Mutating an antibody Fv against a DUF2283 domain-containing protein

The target is a DUF2283 domain-containing protein, and the sequence used here may represent just one domain of it.

Target sequence: MIETVLDRENINNYLTLAKVIKTLPKQNVWTAYDAEADVLYINFHQPPLIADDSELADDDTLIRYQNDKIIGITILNVSQRSESSGL

Starting Fv: VH: EVQLVESGGALVQPGRSLRLSCAASGFTSPVNIMHWVRQAPGKGLEWVSGINDIGFPIGYADSVKGRFTISRDNAKNSLYLQVNSLRAEDTALYYCVKFAAVKYSGSRSAYVMDYWGQGTLVTVSS VL: DIVMTQFPLSLPVTPGEPASISCRSSQSLLLSNGNNRLDWYLQKPGQSPQLLIYLASNRASGVPDRFSGSGSGTDFTLKISRVEAEDVGVYYCMQSLEGYTFGQGTRLEIK

Here is the predicted structure of the unmutated complex.
Amino acid sequence: MIETVLDRENINNYLTLAKVIKTLPKQNVWTAYDAEADVLYINFHQPPLIADDSELADDDTLIRYQNDKIIGITILNVSQRSESSGL
Amino acid sequence: EVQLVESGGALVQPGRSLRLSCAASGFTSPVNIMHWVRQAPGKGLEWVSGINDIGFPIGYADSVKGRFTISRDNAKNSLYLQVNSLRAEDTALYYCVKFAAVKYSGSRSAYVMDYWGQGTLVTVSS
Amino acid sequence: DIVMTQFPLSLPVTPGEPASISCRSSQSLLLSNGNNRLDWYLQKPGQSPQLLIYLASNRASGVPDRFSGSGSGTDFTLKISRVEAEDVGVYYCMQSLEGYTFGQGTRLEIK
């Protein structure tokens, strides 16, 4: 495994992330990107809660539910998304 | 077309270890929930362990905690169960189970145990 | 822990007659959206279990309409309107609200 050295560009990307996180209704988030599957997992609990139900949206976003409460979002096909498009 | 093929069951002495495997094929869903359920000869069904839709183990039955470890290889679409310190009461047919997402309302789906393999037999005898 | 209790444990039936199997949970399985986390399975002789009913009352794909599930909260029933020879096997309920717990099973036999 090759460790990535943080430079100013990478730090600026994290600053951009901070601005987005500030606007979210759920700011405690844990994320993992699976590059092989091209999937971003976003969890609202640590450790992640168990999904028993889901909702697949038109934009390849899978909303995860436990006992009818949203517990996370799985974003499919991350690298294939348009840069200039919203969801 | 959907297939679950378990392997790795054997006759072993108490205290030994086995590694159970389940190869899944014919699935195209990005959501991959797989569990182990076992059945002792002449007895009912017992949930053992599972991997949730985001690839994390969800826990273990009290009877196997600390002795069994579940894992999954997403690239090979395979589920594993490392079974250590085997006891006579672990004698069972071990089923691999894959969940289906079944639509019940609009865009909402429930995750259910819809696909079961034929099982792999573990016999623990002195 | 949620305890699942089935009754009866053995159910001899005459072909063509109805059958009813009860399942009781030690805690309510009812969610705020009206769903119950209760599924039913049939294990025919020599076969793996197969899903019959999910969320208490929904038939799984390919399951004949003579099978129906009902109930809510802690008390659930599986009914077979007319038993056929192919219905022989062991029926299990399972809760999926907190972990996964099967009932002890109901053996349906032709008498």

Residues are numbered sequentially along each chain, not by an antibody scheme. The site included an acidic strand of the target, Asp52 to Glu55, and the largely nonpolar loop before it, Pro48 to Ala51. Tyr41 and Tyr65 lay on other strands, and Asn67 and Asp68 in another loop. In the starting model, heavy-chain CDR-H3 ran along the acidic strand, CDR-H2 covered Tyr41 and the nonpolar loop, and light-chain CDR-L1 reached Asp52, Asn67 and Asp68.

All structures and binding effects here were predicted by computation, and none was measured. Each mutant was compared with the parent sequence, meaning the best design up to that point.

1. Heavy-chain p.Arg108Gly with light-chain p.Leu97Tyr made predicted binding far weaker. In CDR-H3, Arg108 had formed a salt bridge with target Asp53 and lain against Glu55 and Tyr65, whereas Leu97 in CDR-L3 only grazed target Asn67. The mutant could not be placed reliably on the target. Glycine offers neither charge nor a side chain, making it the likelier cause, although the mutations were not separated. The starting design remained the parent sequence.

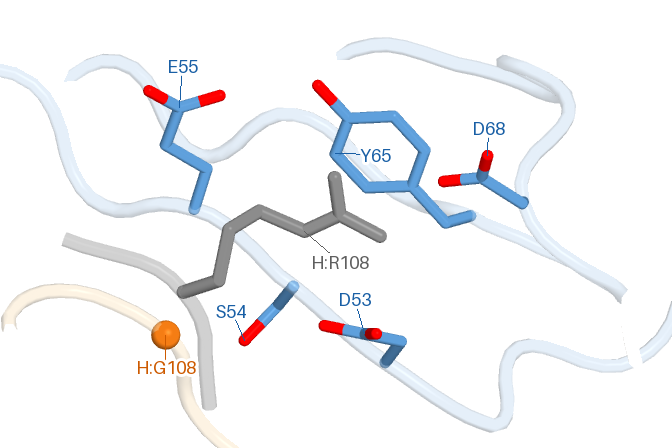
Heavy-chain p.Arg108Gly, overlaid on the earlier pose near target Asp53, Glu55 and Tyr65, with the old side chain gray, the new one orange and target residues blue. Only one of the repeated predictions is pictured each time, with dashes for its possible hydrogen bonds; the text counts only contacts that most of the models share.

2. The mutant carrying heavy-chain p.Ile58Leu and p.Ser109Ile was a poorer predicted binder and was dropped. Ile58 in CDR-H2 had rested on target Ile50, and Ser109 in CDR-H3 had made a backbone-to-backbone hydrogen bond with target Ser54. No trustworthy model of the new complex emerged. Altered branching might have spoiled the fit at either position, but the old contacts do not reveal which.

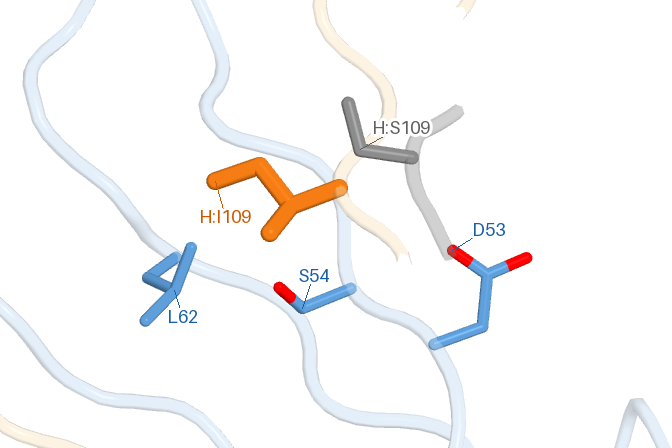
Heavy-chain p.Ser109Ile beside target Asp53, Ser54 and Leu62.

3. Predicted affinity was lower with heavy-chain p.Asp53Ser and light-chain p.Asn33Asp, so neither was kept. Heavy-chain Asp53 in CDR-H2 had only brushed target Tyr41, while Asn33 in CDR-L1 had sat against target Asp68. The mutant's placement was uncertain. Putting one carboxylate beside another could cause repulsion at Asp68, though the serine may also have contributed.

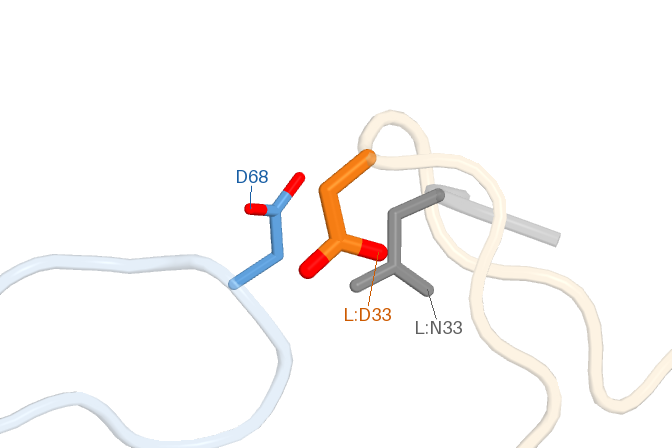
Light-chain p.Asn33Asp beside target Asp68.

4. Together, heavy-chain p.Ile54Arg and p.Tyr104His were predicted to stabilize the complex, and this mutant became the parent sequence. Ile54 in CDR-H2 had leaned on target Tyr41, whereas arginine made only glancing contact with Tyr41 and Ala32. In CDR-H3, histidine preserved the hydrogen bond from position 104 to target Asp53 but lost tyrosine's close packing there. These thinner contacts do not explain the gain. Added positive charge may have suited the acidic target, but neither mutation can be credited alone.

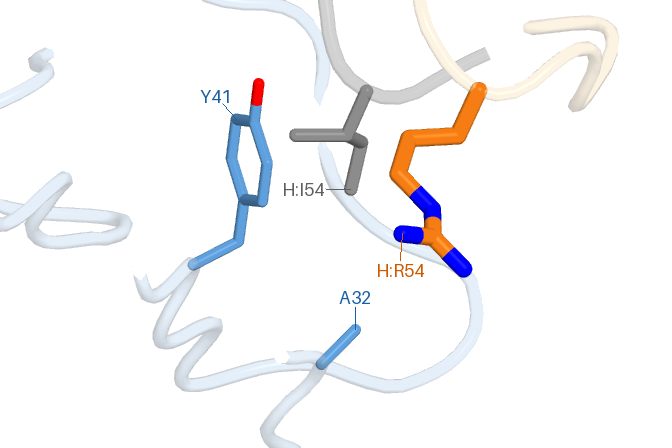
Heavy-chain p.Ile54Arg near target Ala32 and Tyr41, with the old binder overlaid on the new pose.

5. Heavy-chain p.Ser107Thr plus p.Tyr111Asp, both in CDR-H3, gave a much poorer predicted binder, which was discarded. Ser107 had hydrogen-bonded to target Glu55. Tyr111 had stretched along target Ala51 to Ser54, bonding to Ser54 and pairing backbones with Asp52. The new contacts could not be modelled with confidence. Threonine retains a hydroxyl, but aspartate removes a broad ring and brings negative charge to an acidic strand, so it was the more plausible culprit.

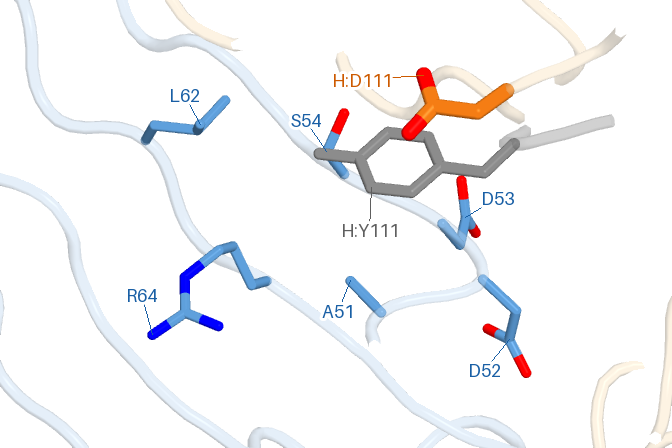
Heavy-chain p.Tyr111Asp beside target Ala51, Asp52, Asp53 and Ser54.

6. On its own, heavy-chain p.Arg108Tyr was predicted to destabilize the complex severely and was not retained. In the parent sequence, Arg108 now formed salt bridges with both target Asp53 and Asp68 while lying against Glu55 and Tyr65. Tyrosine left the Fv without a dependable pose. This single mutation showed that position 108 mattered, probably because a long, positively charged side chain could link acidic groups from separate parts of the target.

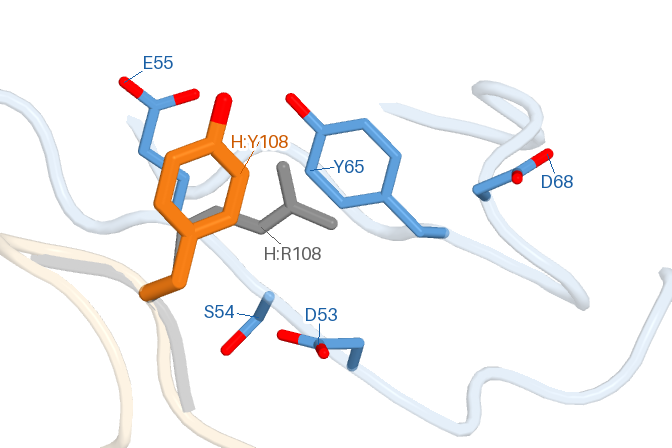
Heavy-chain p.Arg108Tyr among target Asp53, Glu55, Tyr65 and Asp68.

7. With light-chain p.Leu31Trp, predicted binding was weaker, and the parent sequence stood. Leu31 in CDR-L1 had nestled against target Asn67. The tryptophan mutant yielded no reliable arrangement of the complex, so any explanation is tentative, but a large, rigid indole may have been hard to accommodate beside this polar loop.

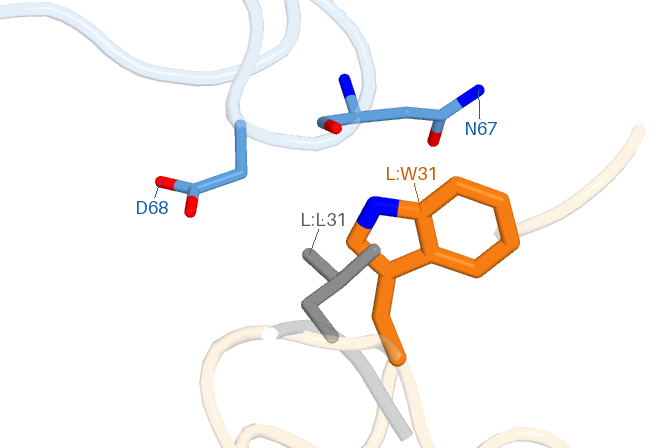
Light-chain p.Leu31Trp near target Asn67 and Asp68.

8. Heavy-chain p.Arg108Phe lowered predicted affinity and was set aside. The ring still lay against target Glu55 and Tyr65, but the salt bridges to Asp53 and Asp68 were gone, as was the hydrogen bond from heavy-chain Ser107 to Glu55. New hydrogen bonds linked the heavy-chain Ala110 backbone to target Asp53, and light-chain Ser32 and Asn33 to Asp68. Packing and neutral bonds apparently could not replace the charge. The contacts do not explain why phenylalanine cost less than tyrosine.

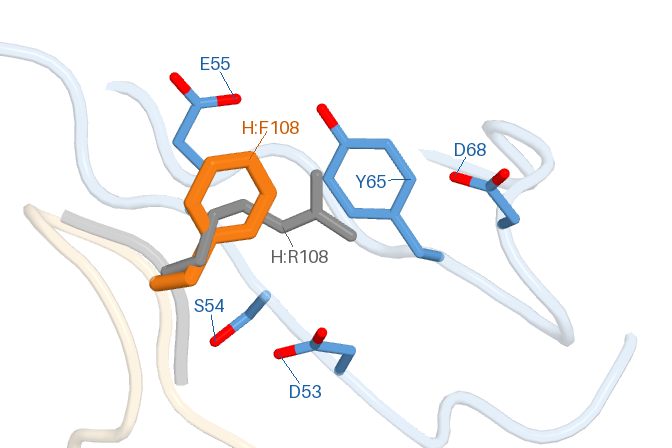
Heavy-chain p.Arg108Phe among target Asp53, Glu55, Tyr65 and Asp68.

9. Combining heavy-chain p.Ser107Leu with light-chain p.Leu31Gln left predicted binding about the same, and the parent sequence was retained. Leu107 traded a hydrogen bond to target Glu55 for packing, while Gln31 made the opposite trade at target Asn67. Elsewhere in the light chain, Ser32 gained a hydrogen bond to target Asp68, Leu97 lost its backbone bond to Asn67, and Arg37 exchanged its salt bridge with Asp52 for a bond to that residue's backbone. Gains and losses may have cancelled.

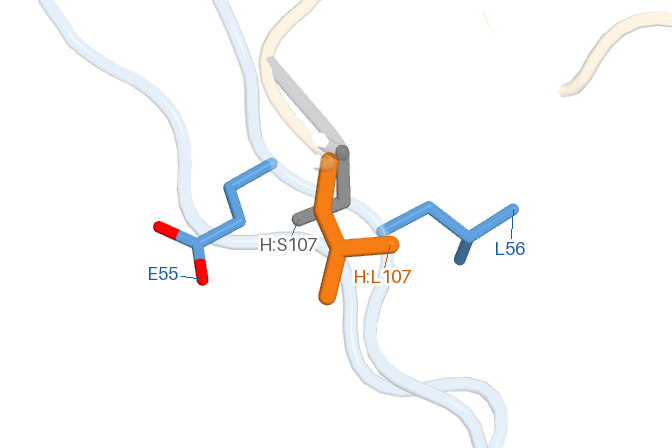
Heavy-chain p.Ser107Leu beside target Glu55 and Leu56.

10. Predicted affinity hardly moved with heavy-chain p.Ser109Arg and p.Tyr111Leu, which were not adopted. Arg109 kept the backbone pairing with target Ser54 and added a backbone hydrogen bond to Asp53, but no salt bridge. Leu111 still covered target Ala51 to Asp53 and paired with the Asp52 backbone, though it lost Ser54. Nearby, heavy-chain Ser107 settled against target Glu55, and the Ala110 backbone bonded to Asp53. Preserving the main-chain pairing may have let CDR-H3 tolerate these side chains.

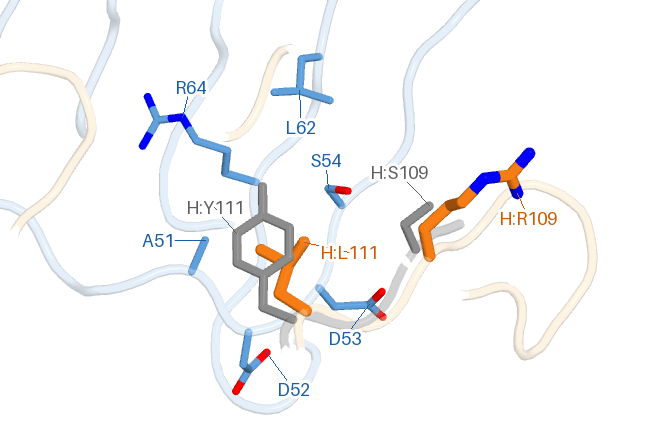
Heavy-chain p.Tyr111Leu and p.Ser109Arg along target Ala51, Asp52, Asp53 and Ser54.

11. Heavy-chain p.Pro57Trp made predicted binding stronger and was carried into the parent sequence. Proline at this CDR-H2 position had made no consistent target contact, whereas tryptophan lay across target Leu49 and Ile50. Heavy-chain Ile58 gave up its own contact with Ile50, but heavy-chain Asp53, Phe56 and Ser107 gained packing against target Tyr41, Ala32 and Glu55, respectively. Burying nonpolar surface under the indole probably drove the gain, and removing proline may also have let the loop adjust.

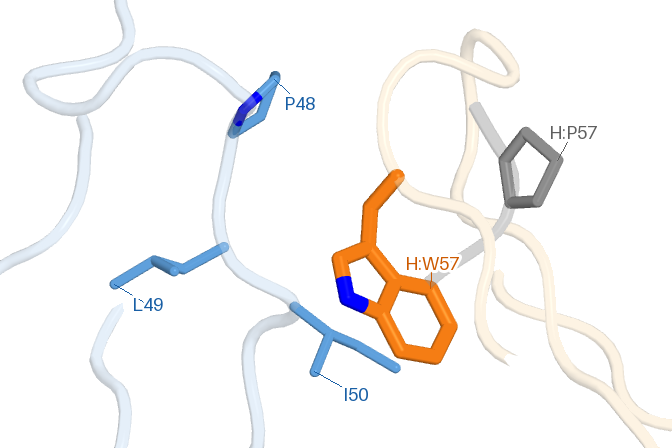
Heavy-chain p.Pro57Trp near target Pro48, Leu49 and Ile50, with the old binder overlaid on the new pose.

12. Heavy-chain p.Phe56Asp with light-chain p.Arg37Lys produced a better predicted binder, which replaced the parent sequence. In CDR-H2, Asp56 stayed against target Pro48 but lost phenylalanine's contact with Ala32. In CDR-L1, Lys37 formed a salt bridge with target Asp52, as arginine had, with less packing. Heavy-chain Asp53 also drew away from target Tyr41, and heavy-chain Arg54 lost a salt bridge it had acquired with target Asp34. These losses do not account for the improvement, and neither mutation was tested alone.

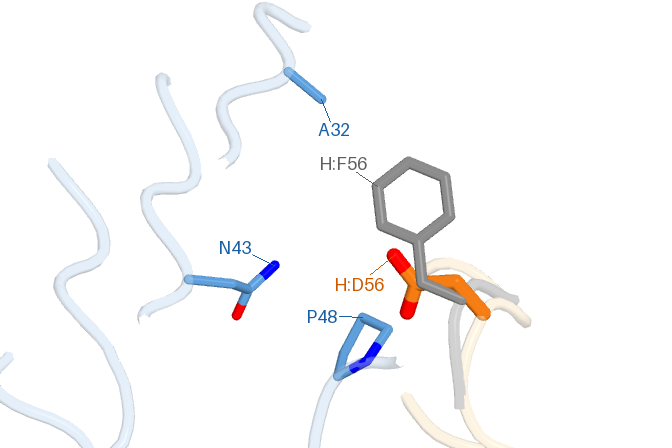
Heavy-chain p.Phe56Asp near target Ala32, Asn43 and Pro48.

13. Heavy-chain p.Asp53Glu and p.Ser107Thr together had no clear effect on predicted binding and were left out. The longer glutamate just reached target Tyr41, where aspartate now had no lasting contact. Threonine reproduced serine's hydrogen bond and packing with target Glu55. Its tolerance here supported the inference that p.Tyr111Asp had caused the loss in mutant 5.

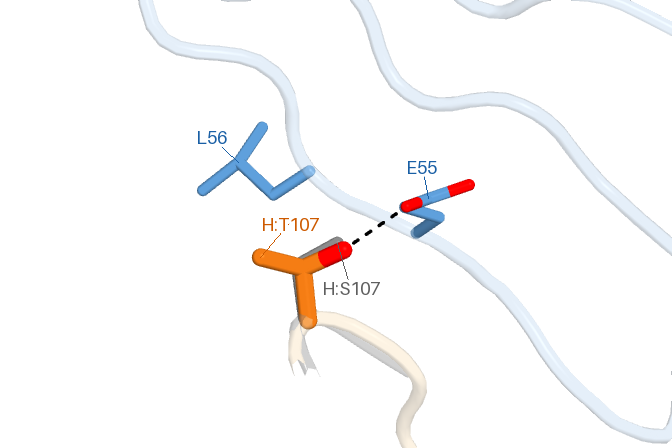
Heavy-chain p.Ser107Thr beside target Glu55 and Leu56.

14. Predicted affinity was far lower for heavy-chain p.Asp56Asn with p.Arg108Tyr, and the parent sequence was unchanged. Asp56 had rested on target Pro48, and Arg108 had still bridged target Asp53 and Asp68. No credible pose was obtained. Because tyrosine alone had caused a similarly large drop in mutant 6, this result said little about asparagine at position 56.

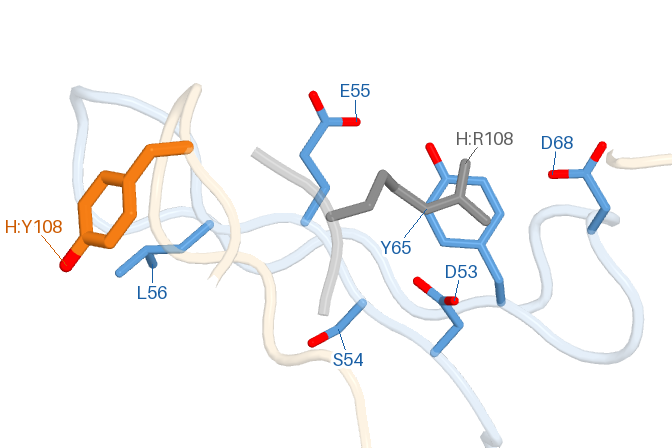
Heavy-chain p.Arg108Tyr, overlaid on the earlier pose near target Asp53, Glu55, Tyr65 and Asp68.

15. The mutant with heavy-chain p.Pro30Ile and p.Arg54Lys was a comparable predicted binder and was not taken forward. Pro30 in CDR-H1 had only skimmed target Leu76, while isoleucine fitted against both Leu62 and Leu76. Lys54 lay on target Tyr41, as arginine by then did, and conserved the positive charge. The extra nonpolar contact thus brought no net benefit in this pairing.

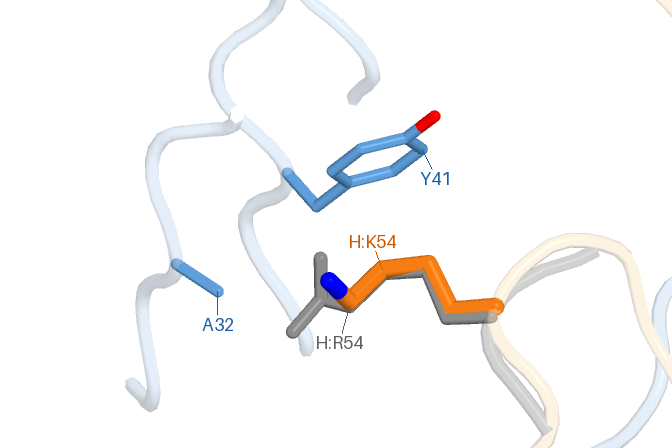
Heavy-chain p.Arg54Lys near target Ala32 and Tyr41.

16. Heavy-chain p.Ile33Val and p.Asp56Met were jointly predicted to destabilize the complex, and both were discarded. Val33 in CDR-H1 still met target Ile50, and Met56 still met Pro48. Heavy-chain Phe99 and His104 even gained packing against target Ile50 and Asp53, respectively, so the contacts offer no clear explanation. Valine may have filled its space less well, or position 56 may prefer a small polar residue, which would also fit mutant 12.

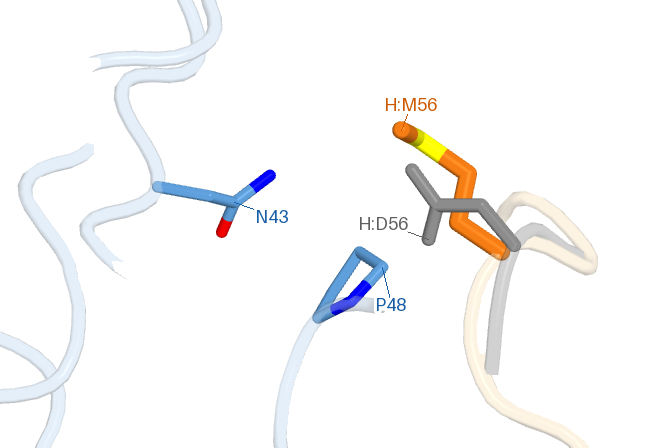
Heavy-chain p.Asp56Met near target Asn43 and Pro48.

17. Heavy-chain p.Asp53Glu alone left predicted affinity essentially unchanged and was not kept. Glutamate again made marginal contact with target Tyr41, which aspartate did not steadily reach, and heavy-chain Arg54 gained packing against target Ala32. As in mutant 13, lengthening this peripheral acidic side chain seemed to matter little.

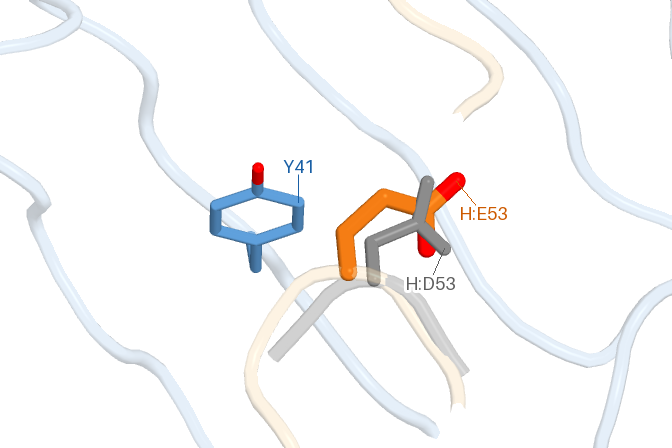
Heavy-chain p.Asp53Glu beside target Tyr41.

The best design overall was mutant 12, carrying heavy-chain p.Ile54Arg, p.Phe56Asp, p.Pro57Trp and p.Tyr104His, together with light-chain p.Arg37Lys. Its predicted binding was far stronger than that of the starting Fv, although its interface was modelled with only moderate confidence.

Final Fv: VH: EVQLVESGGALVQPGRSLRLSCAASGFTSPVNIMHWVRQAPGKGLEWVSGINDRGDWIGYADSVKGRFTISRDNAKNSLYLQVNSLRAEDTALYYCVKFAAVKHSGSRSAYVMDYWGQGTLVTVSS VL: DIVMTQFPLSLPVTPGEPASISCRSSQSLLLSNGNNKLDWYLQKPGQSPQLLIYLASNRASGVPDRFSGSGSGTDFTLKISRVEAEDVGVYYCMQSLEGYTFGQGTRLEIK

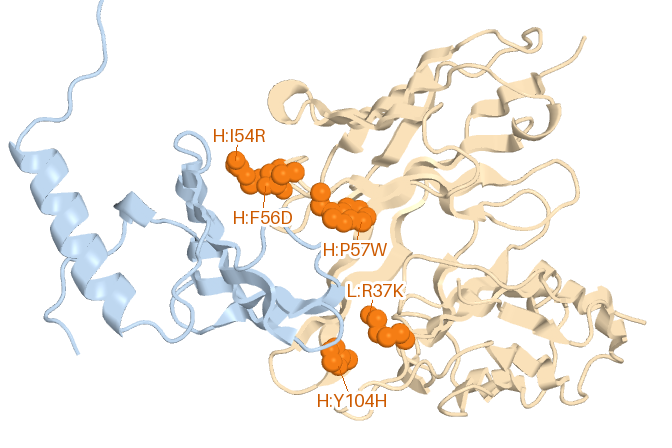
The final complex, with the target pale blue, the Fv pale orange and side chains that differ from the start shown as orange spheres.

The predictions favored a binder that met this target's acidic residues with positive charge and covered its nonpolar loop. The clearest requirement was heavy-chain Arg108, bridging target Asp53 and Asp68, and the only gain traced to a single mutation came from heavy-chain Trp57 on target Leu49 and Ile50. Heavy-chain positions 109 and 111 paired backbones with the acidic strand, with tyrosine or leucine at 111 supplying cover. Heavy-chain His104 bonded to target Asp53, Ser107 or threonine bonded to Glu55, and a long basic residue at 54 lay on Tyr41. Heavy-chain Ile33 and Asp56 met target Ile50 and Pro48, while light-chain Lys37 paired with Asp52, though their individual contributions remained unresolved.

The models argued against replacing heavy-chain Arg108 with an uncharged residue and against tryptophan at light-chain position 31. Less directly, they disfavored aspartate facing the target's acidic groups, at heavy-chain position 111 or light-chain position 33. Additional contacts did not by themselves ensure stronger predicted binding.